# Side-chain chemistry of a minibinder against a Urinicoccus acetyltransferase

A surface that mixes exposed aromatic rings with charged groups poses a double problem: a binder must cover the rings without burying charges that lack a partner. The site studied here, on ribosomal-protein-alanine N-acetyltransferase from Urinicoccus, was such a surface, with F57, F61, Y64, Y65 and W90 lying among D55, K56 and D91. All structures were modelled, so every effect on binding described below is a prediction and not a measurement.

Target sequence: MEKSYEYVDQFDDFFLKDLDQYDDLKIYRFKDFDLQRVREFLRFNQEAFGQDAIDKFATIFQIYYGNIFLLKERRQDAKIVGIANFSRAWDESKLAYLSDYAIAEEARGQSIGKEFLGIVLEDVKNQGFQRVQLTVDPDNDPAVALYESLGFKKDKFVEKLYGPGEDRYIMDLDLDQLKRD

Starting minibinder, 75 residues: SGLTLPQRLRRNQKDLSRAMREFFERLRAGGEPDAVADRVAAQIEDPIVQEFFREVARRFIADRPKRQQLLDHLD

A model of the two together, with the target as the first chain:
Amino acid sequence: MEKSYEYVDQFDDFFLKDLDQYDDLKIYRFKDFDLQRVREFLRFNQEAFGQDAIDKFATIFQIYYGNIFLLKERRQDAKIVGIANFSRAWDESKLAYLSDYAIAEEARGQSIGKEFLGIVLEDVKNQGFQRVQLTVDPDNDPAVALYESLGFKKDKFVEKLYGPGEDRYIMDLDLDQLKRD
Amino acid sequence: SGLTLPQRLRRNQKDLSRAMREFFERLRAGGEPDAVADRVAAQIEDPIVQEFFREVARRFIADRPKRQQLLDHLD
């Protein structure tokens, strides 16, 4: 039995873990729907990804298919300040894809992003996954460095993966090699 | 072949978003869930994205309490 002993907010039944050095920040799985929670998630996605943000219908499907992790303060009026959004491989049951990862600008710091993603990847491993894959803009040096610090390796460089100007690294993590330093 | 599921989903995001929207709208209008899913899925061009849509639609259809909650409150 895993329960929070603090005041309930709208995500409290989905509480996963605290960040070690950030007592006010909590990590939640977004497993259950209501329209207000979906709207808050969509607001963060629009701010973080713009035209690449998933819409409300895709979000509903993602909850039934994948895993959405949220980073926020444990207060009812607190904004979401980070997300990690996973989907399952169609043809490989132990492979997960990190489809979206973002930390809000006001919460950014190398240790917050690394700690959040590290905890989330450990949870994905505990769910029975063995590998995580992602794509990243090769010119996004901070993101590439973050992923490498957690044990991701560059697997390929792919020109125009999503069309013109969309070159990507494909990076792969063996979850048994996850680095949590 | 050569693209992973997430890469295919992103590449086909507009087709998938249209399909998901039509699926929810037809369910809200009272369409029979399995028939709606089949009709909408058949219109998806990428066969791997179509299979993904069918899998997720099946899970949504089977979760009747959440399905009804969302359909009652969808804007």

The starting design met the target mainly through its first and third helices and its C-terminal end. A script chose the mutations, and each mutant was built from, and compared with, the running best.

## R to V at position 21, F to Y at position 53 and R to Q at position 59

For this binder, these mutations were predicted to hinder binding. Binder R21 had rested on target F57 and binder F53 on target F61, while binder R59 lay along target Y64 and hydrogen-bonded to its backbone. Shorter side chains at 21 and 59 may have lost that reach, but the mutant could not be placed reliably, and it was dropped.

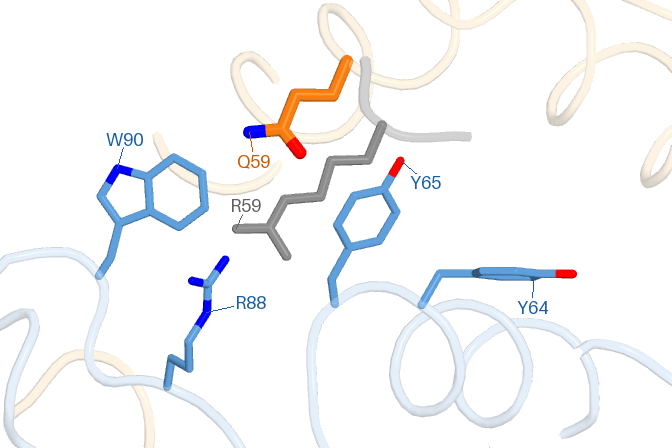
R to Q at binder position 59, with the old side chain gray, the new one orange, and target Y64, Y65, R88 and W90 blue. These views use one predicted model apiece and draw its polar contacts as dashes; some don't hold up in repeat predictions, and the text doesn't count them.

## F to R at position 24 and R to W at position 67

This mutant showed reduced predicted binding and was set aside. Binder F24 had touched target F57, I60 and F61, whereas binder R67 had no lasting contact. With the mutant's position on the target uncertain, neither mutation could be blamed.

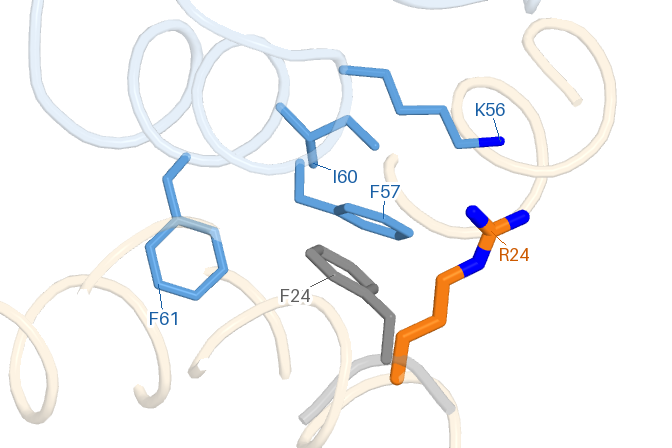
F to R at binder position 24 near target K56, F57, I60 and F61, with the mutant laid onto the earlier pose.

## F to R at position 24 and Q to E at position 50

This pair appeared highly beneficial to modelled binding and became the running best. Binder R24 kept only the contact with target F57, a ring against which arginine's long, flat-ended side chain can lie. The binder shifted: its L5 left target Y65 and reached A89 and L95, and its T4 moved from target Y97 to L161.

Position 50 made no steady contact as either residue, so any effect there was probably indirect. Since the preceding mutant also carried R24, arginine alone did not guarantee a gain.

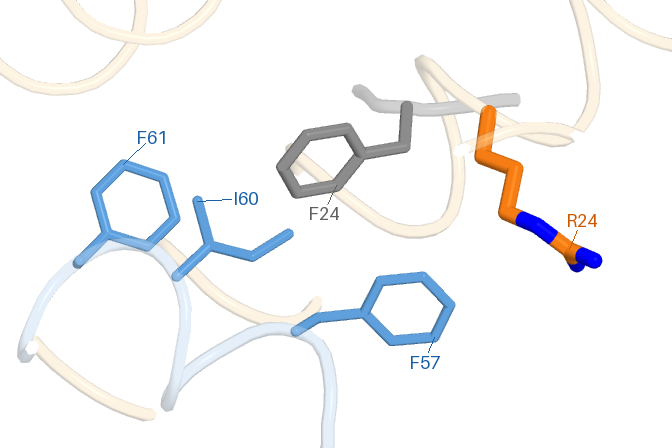
F to R at binder position 24 beside target F57, I60 and F61.

## R to Y at position 10 and M to N at position 20

Under these mutations, predicted affinity went down sharply. Binder R10 had leaned on target Y162, and binder M20 had spanned target F57 and F61. Short, polar asparagine plausibly suited those two rings poorly, although no dependable pose emerged to show it.

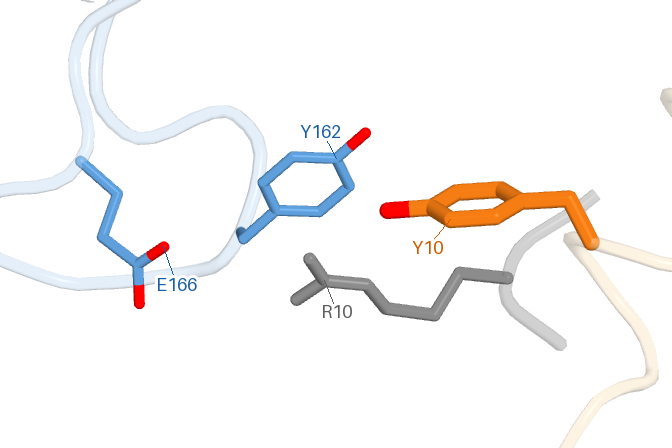
R to Y at binder position 10 near target Y162 and E166, with the mutant laid onto the earlier pose.

## P to A at position 6, S to E at position 17 and L to A at position 74

With these mutations in place, computed binding was much weaker than for the running best. Binder P6 had nestled among target Y97, T135, L161 and Y162, but alanine reached only Y97. Binder L74 had covered target F33, L35, K56 and F57, whereas alanine merely grazed R39.

At position 17, a hydrogen bond to target D55 gave way to two neighbouring negative charges. Lost packing and repulsion probably outweighed a new salt bridge from binder R21 to D55.

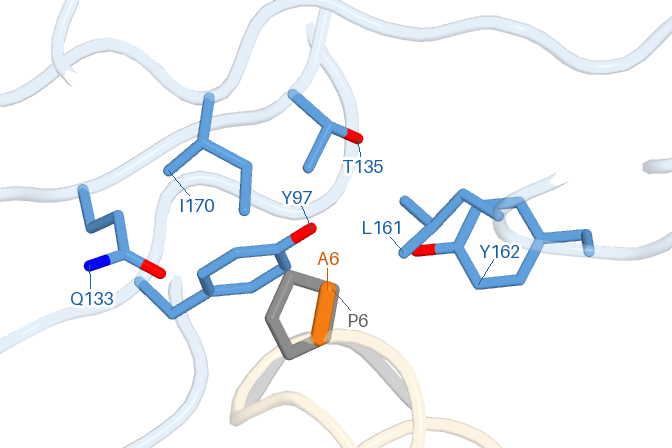
P to A at binder position 6 among target Y97, Q133, T135, L161, Y162 and I170.

## V to Y at position 56 and H to Q at position 73

Set against the running best, this mutant was far inferior in predicted binding. Binder V56 had fitted against target F61 and Y65, but tyrosine met F57 instead, and the shifted binder lost the contact between its M20 and target F61. Binder Q73 kept the backbone hydrogen bond to target R39 and added contact with L35, making the bulk at 56 the likelier cause.

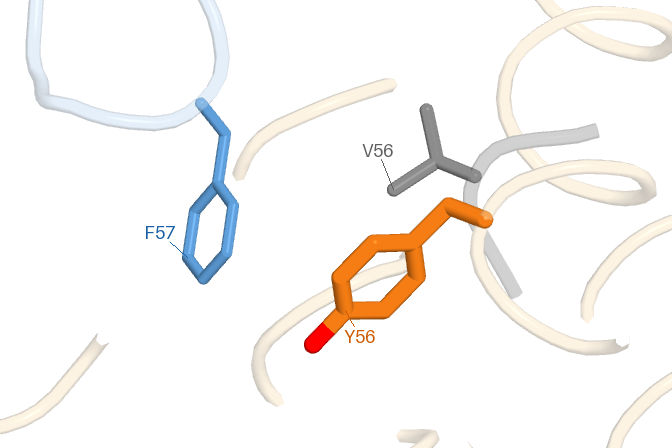
V to Y at binder position 56 near target F57, with the old binder laid onto the new pose.

## R to K at position 10 and I to M at position 48

For this binder, the pair was predicted to be roughly binding-neutral, and the running best stood. Binder K10 still lay on target Y162 and binder M48 on target W90, although binder P6 lost touch with Y162. Preserving charge at one position and hydrophobicity at the other apparently sufficed.

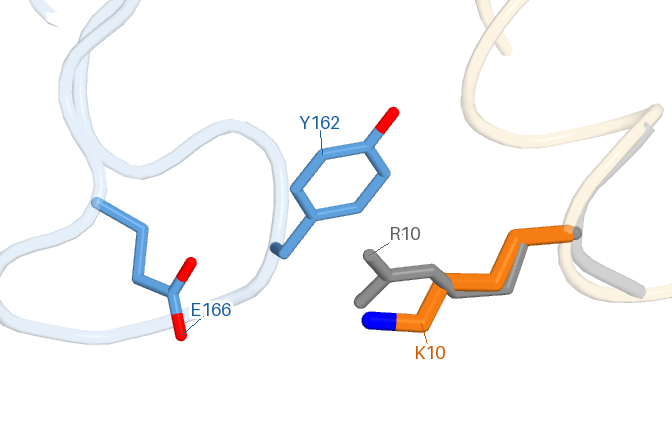
R to K at binder position 10 beside target Y162 and E166.

## R to T at position 8, F to A at position 60 and K to T at position 66

This mutant showed greatly reduced predicted binding. Binder R8 had formed a salt bridge with target D91, and binder F60 had covered target F33 and I60. Binder K66 had paired with target D32 while lying on F33 and hydrogen-bonding to its backbone. The binder moved and none of the replacements held a contact, presumably because they were too short and the threonines lacked charge.

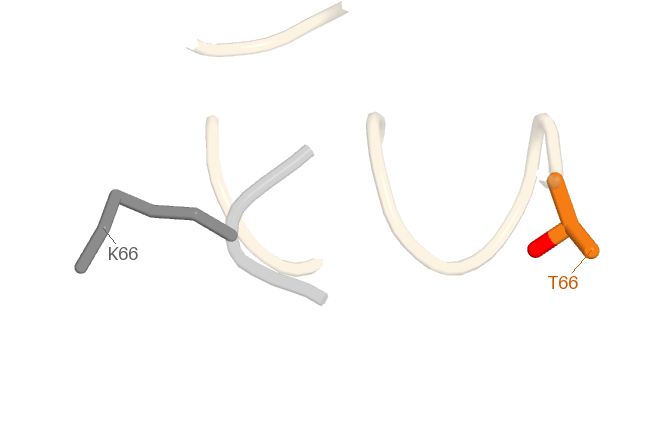
K to T at binder position 66, with the old binder laid onto the new pose and no target residue near enough to draw.

## I to V at position 48 and F to Y at position 60

These mutations appeared strongly detrimental to modelled binding. Binder I48 had touched target W90, and binder F60 had sat against target F33 and I60. Valine offers less surface, and tyrosine may have pushed a hydroxyl into a nonpolar patch, but the mutant's placement was too uncertain to tell.

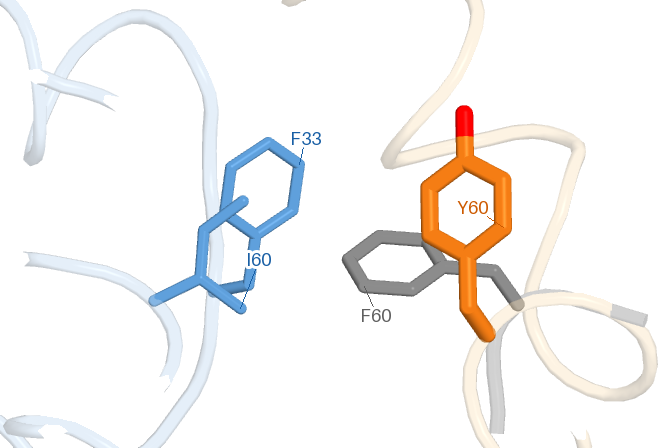
F to Y at binder position 60 near target F33 and I60, with the mutant laid onto the earlier pose.

## R to E at position 21 and F to I at position 53

Under this pair, predicted affinity fell steeply, and no trustworthy pose was obtained. Binder R21 had lain on target F57, where a carboxylate would be a poorer partner for the ring. Binder F53 had only brushed target F61, so any harm from isoleucine may have arisen within the binder's fold.

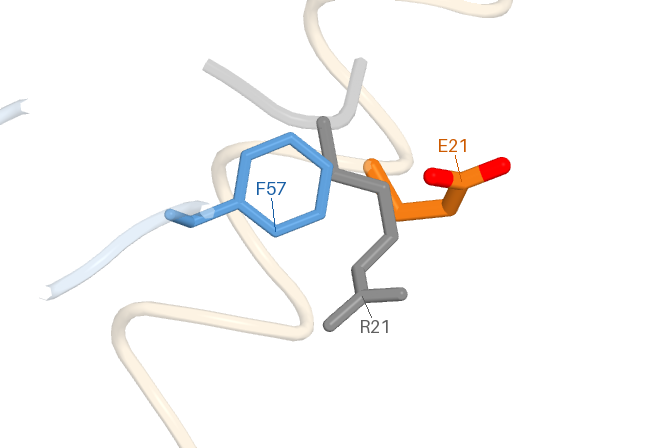
R to E at binder position 21 beside target F57.

## F to L at position 52, E to K at position 55 and L to M at position 74

With these mutations in place, computed binding was stronger, and the mutant became the running best. Binder L52 kept phenylalanine's contacts with target Y65 and W90, and binder K55 stayed on Y65 without glutamate's hydrogen bond. Binder M74 gave up target F33 and L35 but remained on K56 and F57, adding a backbone hydrogen bond to K56. Binder T4 also reached target I170. These exchanges did not clearly explain the gain.

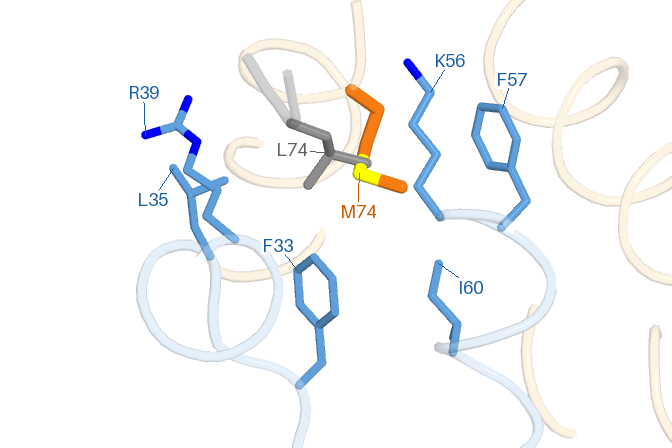
L to M at binder position 74 among target F33, L35, R39, K56, F57 and I60.

## R to F at position 24 and M to L at position 74

Set against the running best, this double reversion was practically indistinguishable in predicted binding and was not kept. Both binder residues still touched target F57, and L74 retained the backbone hydrogen bond to target K56. Unless opposing effects cancelled, neither R24 nor M74 was essential to the earlier gains.

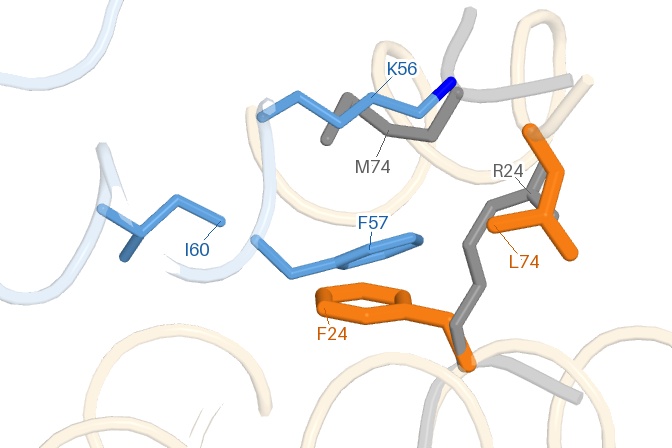
R to F at binder position 24 and M to L at position 74 beside target K56, F57 and I60.

## M to V at position 20, Q to E at position 69 and M to F at position 74

For this binder, these mutations were predicted to hinder binding severely. Binder V20 reached target F57 but no longer F61. Binder E69 preserved glutamine's contacts with target F33 and L35 but brought a negative charge near D34. Binder F74 spread further than methionine, adding target F33, L35, V38 and I60, so broader contact there was not enough to rescue the combination.

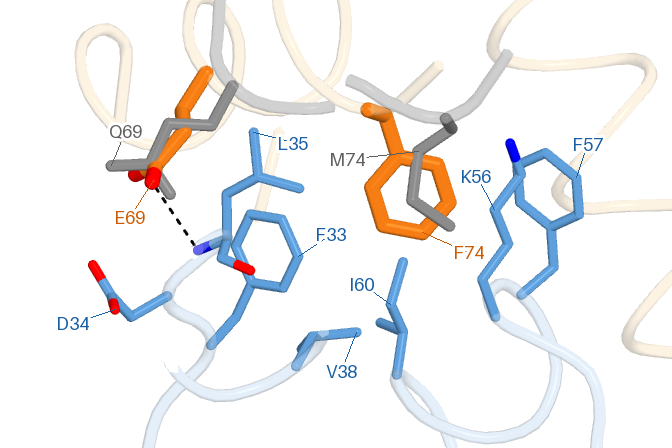
Q to E at binder position 69 and M to F at position 74 near target F33, D34, L35, V38, K56, F57 and I60.

## L to S at position 9, Q to W at position 13 and K to Y at position 66

This mutant showed much poorer predicted binding and had no well-defined pose. Binder L9 had rested on target Y97, binder Q13 on target I54 and A58, and binder K66 had paired with target D32. Lost nonpolar surface, crowding by tryptophan and the missing charge could each have contributed.

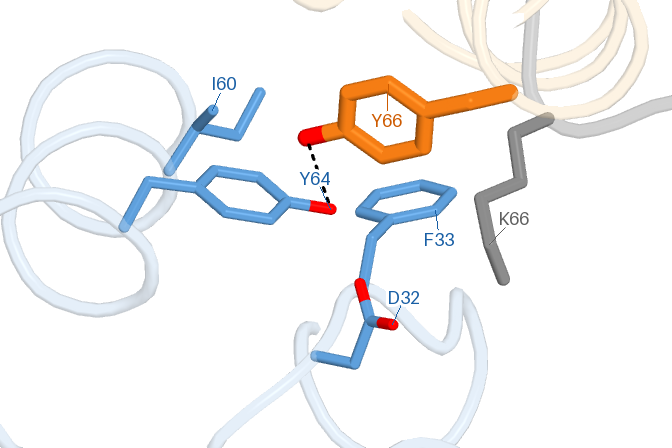
K to Y at binder position 66 near target D32, F33, I60 and Y64.

## L to H at position 5 and R to H at position 21

This pair appeared detrimental to modelled binding. Binder L5 had sat against target A89 and L95, whereas the more polar histidine only skimmed A89 and Q133. Binder H21 kept the contact with target F57, which pointed tentatively to position 5, although binder R24 also came near the like charge of target K56.

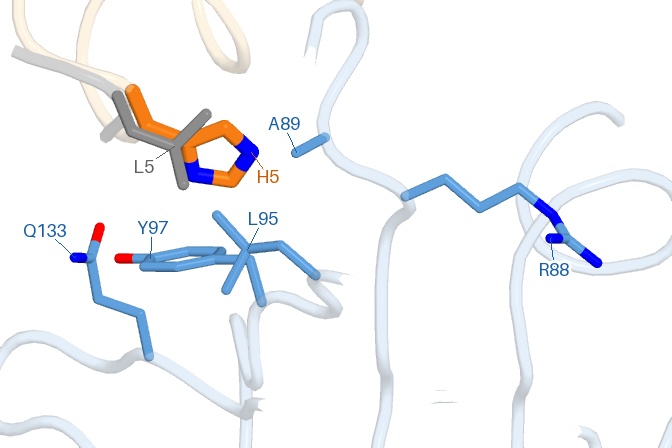
L to H at binder position 5 among target R88, A89, L95, Y97 and Q133.

## M to E at position 20 and R to K at position 24

Under these mutations, predicted affinity dropped markedly. In a shifted pose, binder E20 hydrogen-bonded to the backbone of target K56 and F57, but it abandoned F61 and approached the negative D55. Binder K24 and R21 both lost target F57. The new hydrogen bonds apparently could not repay the repulsion and lost ring contacts.

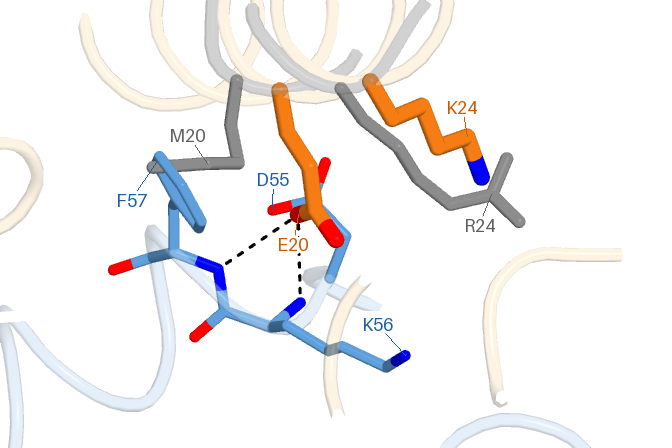
M to E at binder position 20 and R to K at position 24 near target D55, K56 and F57, with the old binder laid onto the new pose.

## L to M at position 9, R to V at position 21 and L to I at position 70

With these mutations in place, computed binding was far weaker than for the running best. Binder M9 kept target Y97 and added S87, but binder V21 no longer reached target F57, and binder I70 lost leucine's faint contact with target F33 and I60. Binder M20 also slipped off target F61, and binder L52 moved from target Y65 to F61, suggesting a disturbed fit over the rings.

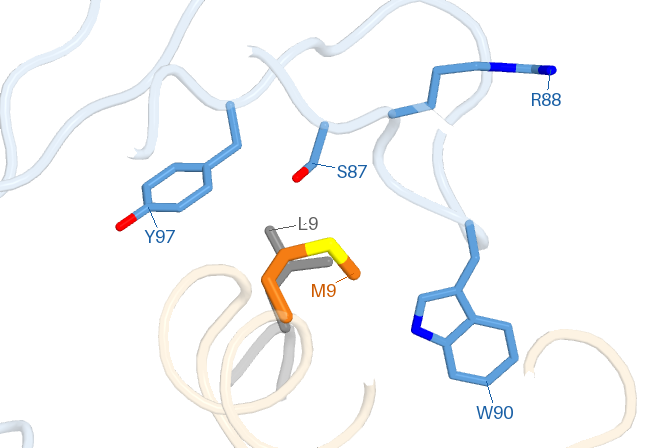
L to M at binder position 9 near target S87, R88, W90 and Y97.

## What the predictions favor at this site

The best design carried F to R at position 24, Q to E at position 50, F to L at position 52, E to K at position 55 and L to M at position 74. Its interface was modelled with confidence, and its predicted binding was far better than that of the start.

Final sequence: SGLTLPQRLRRNQKDLSRAMREFRERLRAGGEPDAVADRVAAQIEDPIVEELFRKVARRFIADRPKRQQLLDHMD

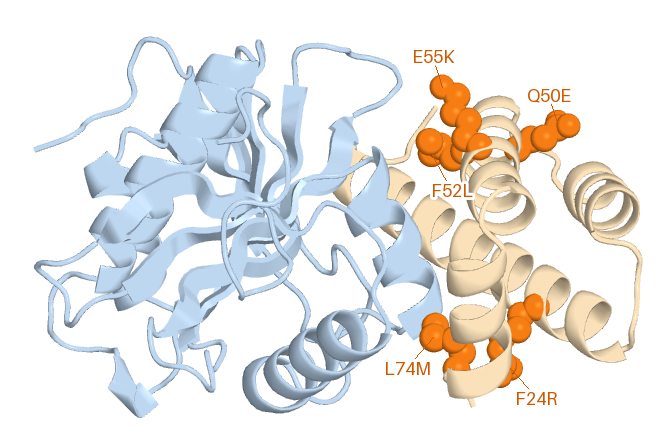
The final complex, with the target pale blue, the binder pale orange and the side chains that differ from the start as orange spheres.

Because mutations always came in groups, the preferences at individual positions remained inferences. At the centre, the predictions favored nonpolar binder residues sized to the target's rings: M20 across F57 and F61, compact V56 against F61 and Y65, L52 on Y65 and W90, and F60 on F33 and I60. Target F57 was also covered by binder R21, arginine or phenylalanine at 24, and methionine or leucine at 74. Isoleucine or methionine served at 48, against target W90.

Around this centre, the predictions favored binder L5, P6 and L9 on the target surface formed by A89, L95 and Y97, and long basic side chains at 10 and 59 along target Y162 and Y64. Target acids were met by complementary partners: binder R8 with D91, K66 with D32, and S17 with D55.

The changes to avoid were those seen in mutants with poorer predicted binding: acids near target D55 or D34, short or polar replacements at binder positions 5, 20 and 21, tyrosine at 56 or 60, and truncations that surrendered packing or salt bridges.